# Designing a minibinder for a HEPN domain protein

A methionine flanked by an arginine and two lysines marks this mostly helical site on a HEPN domain protein from Methanobrevibacter.

Target sequence: MKSDNFDWHEYYELANSFLNEEDIAKLRTGMGRYYYSSFLESRDFILENNIFLNPFNEKIMKSTSGRVHQETRFTFKNHPDLNRNNSGAKIAQSLNVLRKYRNMVDYDSKNPENIKHAYARCQMKSEKIFNLLDELN

Starting minibinder: MTREEREEFNELADELFELIDSLEKDVSDLNAGLNIGEIRGTYEAKASRYRTIVAKMRAVNPNPSAAVIIMIEYAKELLDRIYARTQ

Here is the predicted structure of the unmutated complex.
Amino acid sequence: MKSDNFDWHEYYELANSFLNEEDIAKLRTGMGRYYYSSFLESRDFILENNIFLNPFNEKIMKSTSGRVHQETRFTFKNHPDLNRNNSGAKIAQSLNVLRKYRNMVDYDSKNPENIKHAYARCQMKSEKIFNLLDELN
Amino acid sequence: MTREEREEFNELADELFELIDSLEKDVSDLNAGLNIGEIRGTYEAKASRYRTIVAKMRAVNPNPSAAVIIMIEYAKELLDRIYARTQ
């Protein structure tokens, strides 16, 4: 069966297309897309591979709760199978950087100082996450 | 790049981000009129670290992405601003 599901990489690629944009709204939108593509790919990696720390962690990860964001980072940071070379911790750290920028651009009307540089940092962190997830497969 | 080269590049990128964070703090302090002497005193070490990081990054990846180039140029801009404000 061909996948009928949306590929989260499409958000990442859309954000890449905005890298040289001057439109602040597009830049703010793209920074959010770097976070969400990275977060959702990371979440799905945990779910598809059944990588749970304990029954409580599994319950949260399978829920529709906003706590899934933090629990995804927590799982990558702490699960032994994800951290033989510290890959999980690096993913968790990069997700946290992206989350902070997403919060800023989604909830604060004050623009980040040097928004184009924040954008490039988000791209590099998102790319790192996708590369590390590929290496974990 | 090989897996080893990609890992080395990612570590260098993290070093560059740490340097940028330090330089941004220096610029912020200078804008507030704070720590001018200390910032002047540490400038050459940071400039030398910048040159080392960038040289290693280019050795590992001679054709860096646009995002990497943006960040390398940003760090240089911050160093130049600090130099101008502390001389």

The 87-residue binder lays helix 1 along the target's charged side chains, including Arg121, Lys125, Lys128 and Glu135. Helix 3 meets target Leu19, His117, Ala120 and that methionine, Met124. All structures and outcomes here are computed, so every statement about binding is a prediction from a modeled interface, not a measurement. Each variant is made from, and compared with, the best binder so far, called the reference.

1. What do R6H and R81M do to the starting design? Result: Predicted binding is much weaker. Binder Arg6 rests against target Asn131 and forms a salt bridge with Glu135, whereas the shorter histidine hardly reaches either. Binder position 81 has no lasting contact in either form, so the lost bridge is the likelier cause.

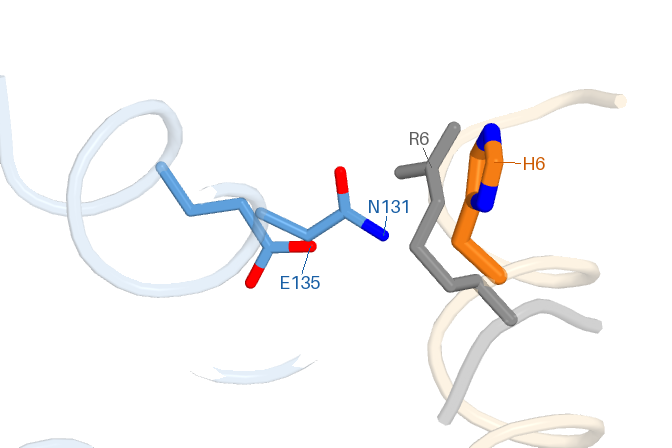
R6H beside target Asn131 and Glu135, with the old side chain gray, the new one orange and target residues blue. Here and below, any dashes link polar atoms that lie close in one sampled model; only those that persist from model to model count as bonds in the text.

2. How do R3H, E11D and Y74T fare together? Result: They are predicted to impair binding severely. In the reference, binder Arg3 touches target Glu135, binder Glu11 pairs with target Lys90, and binder Tyr74 hydrogen-bonds to target Asn114 while leaning on His117. The variant cannot be placed reliably, so its contacts are unknown.

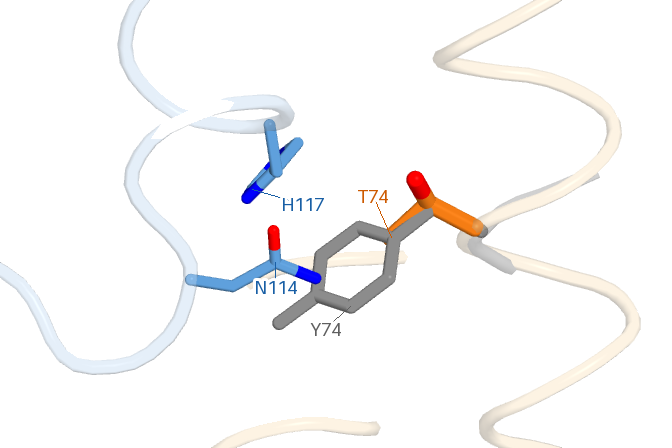
Y74T with target Asn114 and His117.

3. What about L30V with Y74K? Result: Predicted binding is far weaker, and the binder's placement is again uncertain. Binder Leu30 has no stable target contact to lose, which casts suspicion on exchanging the Tyr74 ring for a flexible, charged chain.

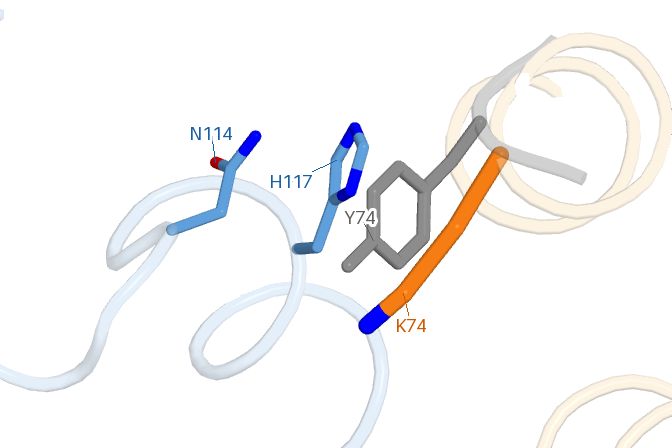
Y74K with target Asn114 and His117.

4. What follows from A67Y and M71D in helix 3? Result: The pair is predicted to impair binding greatly. Binder Ala67 and Met71 both lie against target Ala120, in a largely nonpolar patch. No dependable pose emerges, though crowding by tyrosine and burial of aspartate's charge are plausible problems.

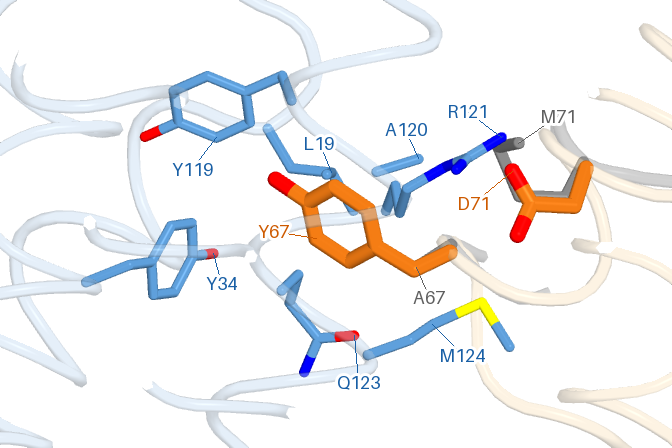
A67Y and M71D, laid onto the reference's pose, near target Leu19, Ala120, Gln123 and Met124.

5. How does the binder respond to D21N, Y74F and E77Q? Result: Predicted binding is much weaker. Neutral Asn21 gives up the salt bridge to target Arg121, and binder Phe74 keeps target His117 but lacks the hydroxyl that bonded to Asn114. Either loss could matter, while binder position 77 only grazes the target before and after.

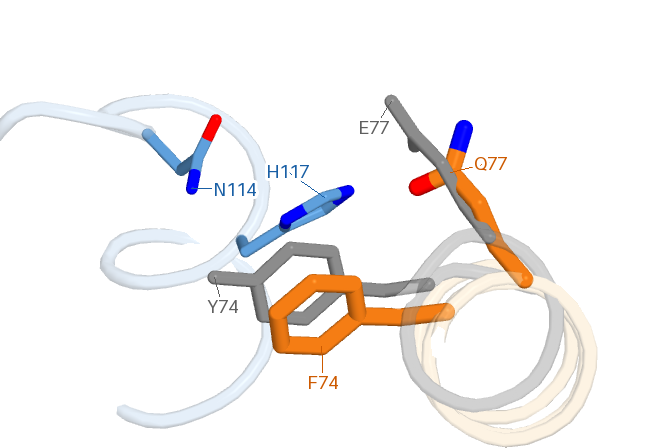
Y74F and E77Q near target Asn114 and His117.

6. What happens with A66T and V68A? Result: Predicted binding is stronger, and this variant becomes the reference. Binder Thr66 settles against target Leu19, which alanine scarcely reached, and the smaller Ala68 still meets target Met124. Added packing or an easier fit could account for the gain.

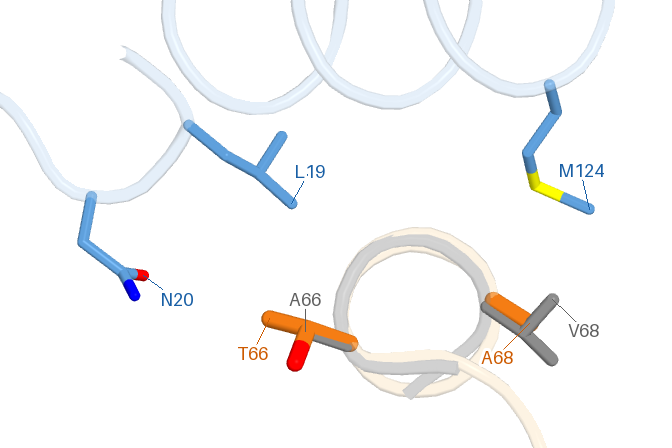
V68A and A66T with target Leu19, Asn20 and Met124.

7. Where do E7H, N10D and T66A lead? Result: They are predicted to improve binding and are carried forward, along with Ala68. Binder Glu7 sat near the equally negative target Glu135; histidine replaces that likely repulsion with a hydrogen bond and packing. Binder Asp10 stays against target Lys128, whose charge should suit it. Restoring Ala66 loosens its contact with target Leu19, which binder Ile70 now touches.

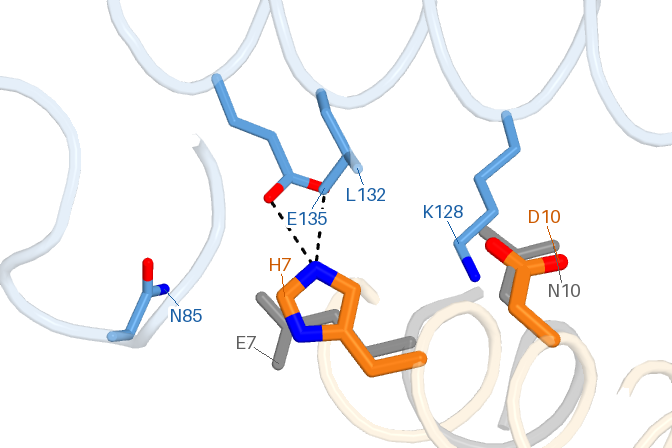
E7H and N10D with target Lys128, Leu132 and Glu135.

8. What is the effect of R3I, E11D and P64L? Result: Predicted binding is about the same, so the reference stays. Binder Ile3 touches target Glu135 without arginine's salt bridge, binder Asp11 preserves the pairing with target Lys90, and loop position 64 remains without a steady partner.

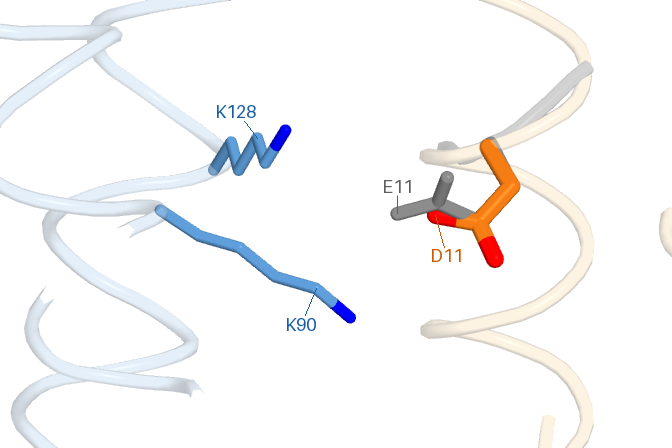
E11D with target Lys90 and Lys128.

9. How do R6N, F17K and E24T compare with the reference? Result: Predicted binding is far weaker. Binder Phe17 spreads across target Arg121, Met124 and Lys125, but lysine keeps only Arg121 and brings positive charge to an already positive patch. Binder Asn6 also forfeits the bridge to target Glu135, while position 24 had little contact to lose.

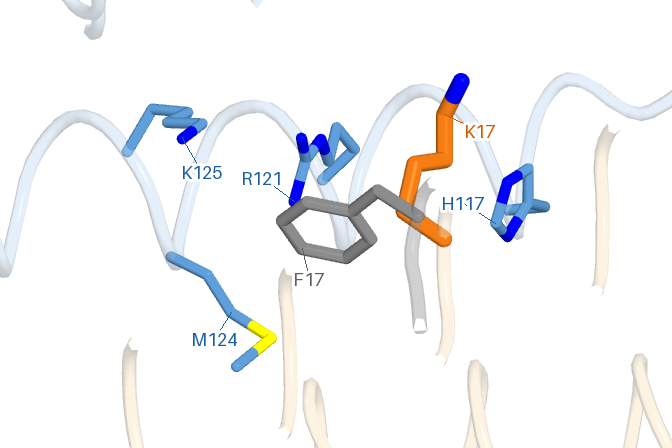
F17K among target His117, Arg121, Met124 and Lys125.

10. What comes of A66M with Y74Q? Result: These changes are predicted to impair binding sharply. Binder Met66 reaches target Asn20. Binder Gln74 hydrogen-bonds to target His117 but lets go of Asn114, suggesting that a polar group alone cannot stand in for tyrosine.

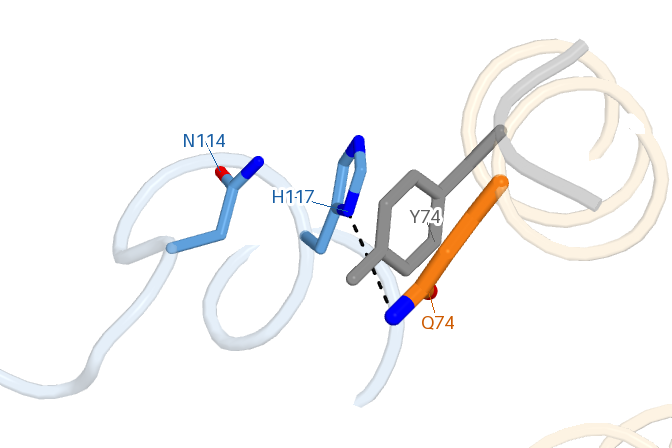
Y74Q with target Asn114 and His117.

11. What if helix 1 takes F17Q and D21W? Result: Predicted binding is weaker. Binder Gln17 gains a hydrogen bond to target His117 but leaves Met124 and Lys125. Binder Trp21 lies against target Arg121 with no charge to pair with it. The new contacts apparently fall short of the old.

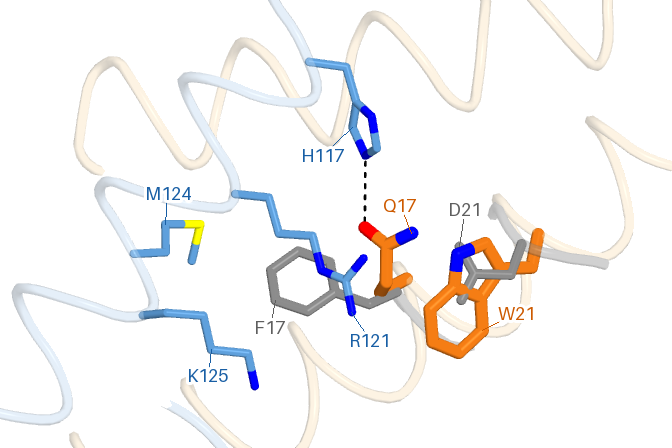
F17Q and D21W with target His117, Arg121, Met124 and Lys125.

12. How do E24T and M71W turn out? Result: Predicted binding is much weaker. Binder Thr24 loses only a glancing contact, and Trp71 adds packing on target Arg121 and a hydrogen bond to the His117 backbone. Binder Ile70, however, leaves target Leu19, so the bulky ring may disturb how helix 3 sits.

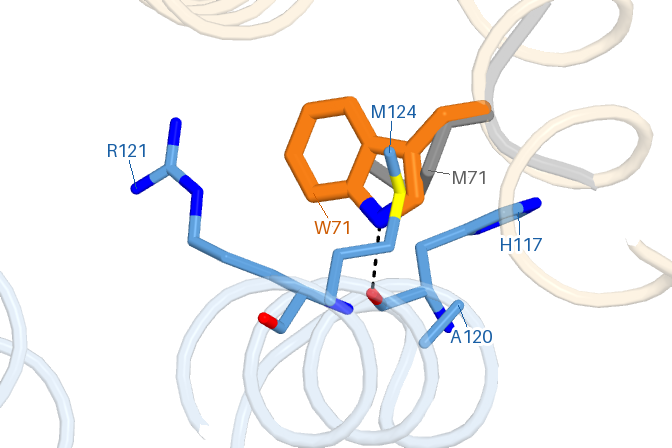
M71W with target His117, Ala120, Arg121 and Met124.

13. What do R6Y and A67K bring? Result: Together they are predicted to impair binding heavily. Binder Tyr6 and Lys67 gain hydrogen bonds to target Asn131 and Gln123, respectively. Yet position 6 loses its salt bridge, and binder Phe17 and Ala68 come away from target Met124, perhaps because lysine needs more room than alanine.

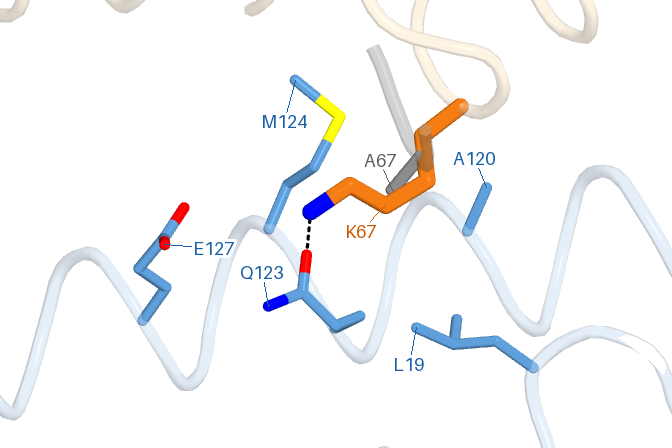
A67K among target Leu19, Ala120, Gln123, Met124 and Glu127.

14. And D10P with A67G? Result: Predicted binding is far weaker, with no trustworthy pose to inspect. Binder Asp10 had rested on target Lys128, and binder Ala67 on the patch around target Ala120. Proline and glycine both tend to destabilize helices, so either could unsettle the binding face.

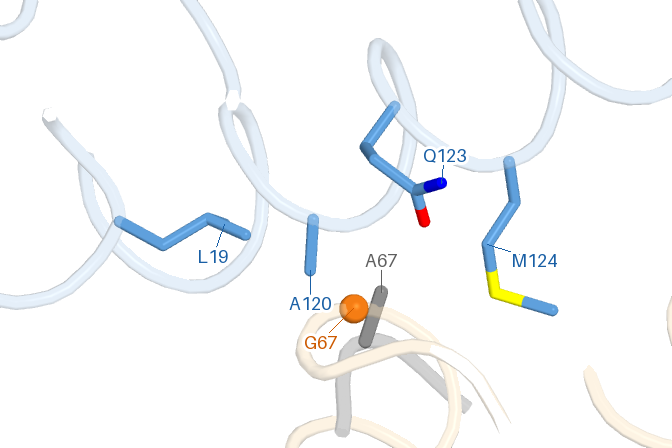
A67G with target Leu19, Ala120, Gln123 and Met124.

15. Which way do F17D and D21Q move the prediction? Result: They are predicted to impair binding. Binder Asp17 forms salt bridges with target Arg121 and Lys125 but no longer covers Met124, and binder Gln21 merely brushes target Arg121. Moving the negative charge seems not to repay the loss of the ring and the original bridge.

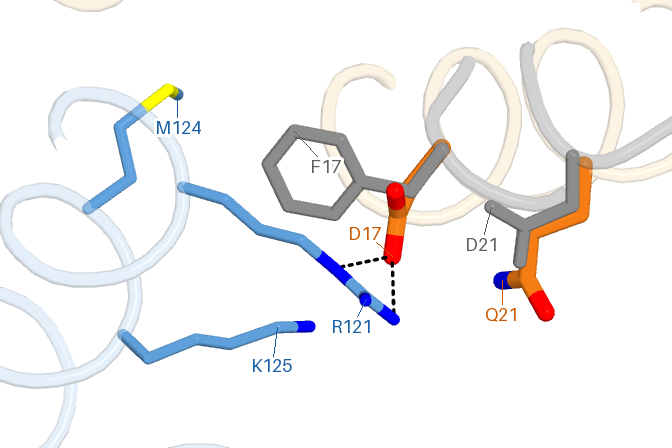
F17D and D21Q with target Arg121, Met124 and Lys125.

16. How does a variant with R6L and D14W perform? Result: Its predicted binding is much weaker. Binder Asp14 bridges target Lys125 and Lys128, whereas tryptophan offers only packing, on Lys90, Gln93 and Lys128. Binder Leu6 drops the bridge to target Glu135 as well. Nonpolar bulk looks a poor substitute for these charge pairs.

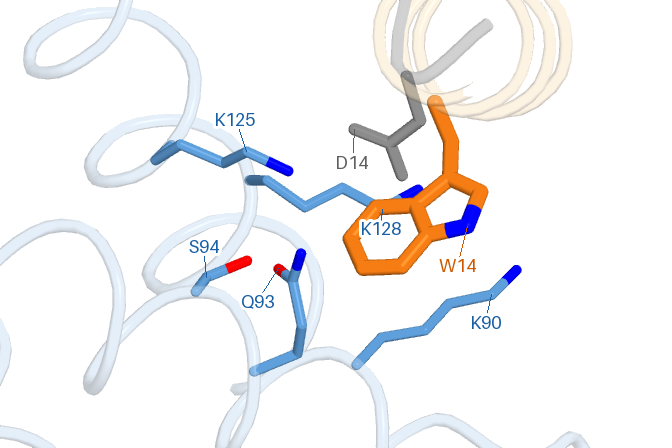
D14W near target Lys90, Gln93, Lys125 and Lys128.

17. What happens when E11D, D14Q and M71W are combined? Result: The set is predicted to impair binding greatly. Binder Asp11 holds target Lys90, but Gln14 trades its salt bridges for a hydrogen bond to target Lys125. Binder Trp71 again makes broad contact while Ile70 leaves target Leu19, consistent with crowding.

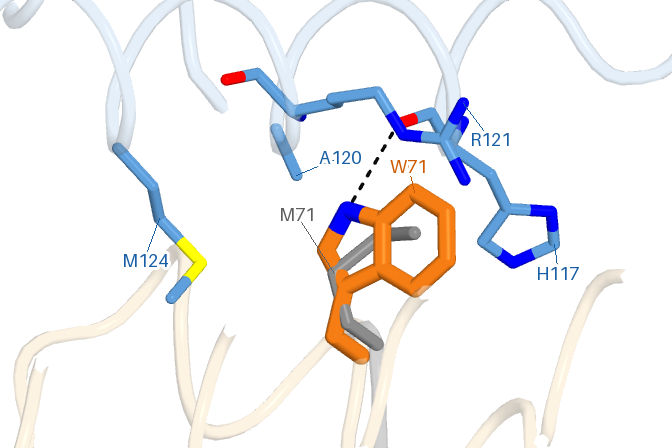
M71W beside target His117, Ala120, Arg121 and Met124.

18. What do F17H and A67S do? Result: Predicted binding is weaker. Binder His17 hydrogen-bonds to target Arg121 but loses Met124 and Lys125, and binder Ser67 bonds to target Gln123 but loses Leu19. Both exchange packing for polar contacts, apparently at a net cost.

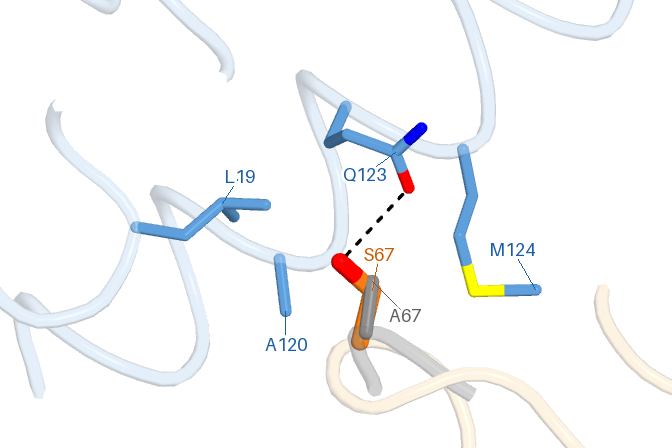
A67S with target Leu19, Ala120, Gln123 and Met124.

19. How about E11D with M71V? Result: Predicted binding is stronger, making this the reference. Binder Val71 sits on target Ala120 and Met124, where methionine touched His117 and Ala120, and binder Ile20 now meets target His117. Binder Asp11 keeps its salt bridge. A better fit for compact valine is a reasonable inference, although neither change is tested alone.

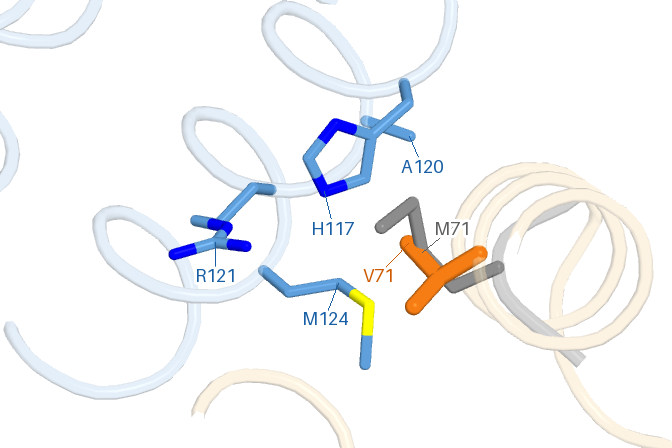
M71V with target His117, Ala120, Arg121 and Met124.

This variant is the best overall. It carries E7H, N10D, E11D, V68A and M71V, its interface is modeled with confidence, and its predicted binding is much stronger than that of the start.

Final sequence: MTREERHEFDDLADELFELIDSLEKDVSDLNAGLNIGEIRGTYEAKASRYRTIVAKMRAVNPNPSAAAIIVIEYAKELLDRIYARTQ

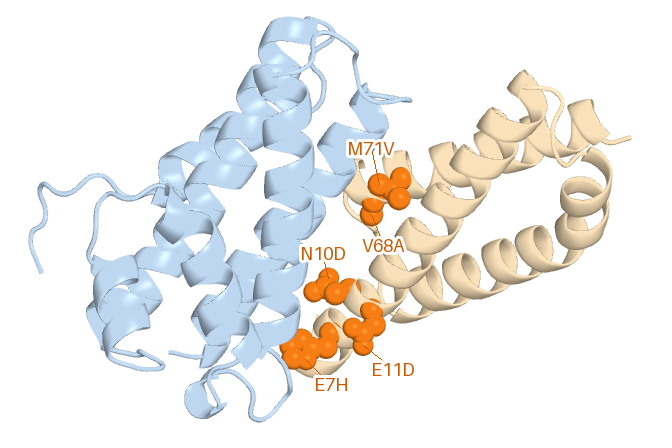
The final complex, with the target pale blue, the binder pale orange and side chains that differ from the start as orange spheres.

Along binder helix 1, the predictions favor side chains that complement the target's charges: Arg6 and His7 facing target Glu135, an acid at position 11 for target Lys90, Asp14 between target Lys125 and Lys128, and Asp21 opposite target Arg121. Amid these charges they favor the binder's nonpolar Phe17 ring over target Met124.

On binder helix 3, they favor compact nonpolar side chains, Ala67, Ala68 and Val71, against the patch formed by target Ala120 and Met124, with binder Ile70 on target Leu19 and binder Tyr74 beside target Asn114 and His117. Because the changes come in groups, these preferences are inferences. The predictions argue against bulky or charged residues at binder positions 67 and 71, helix breakers in the binding face, and giving up established packing or the salt bridges of Arg6, Asp14 and Asp21 merely to add a new contact.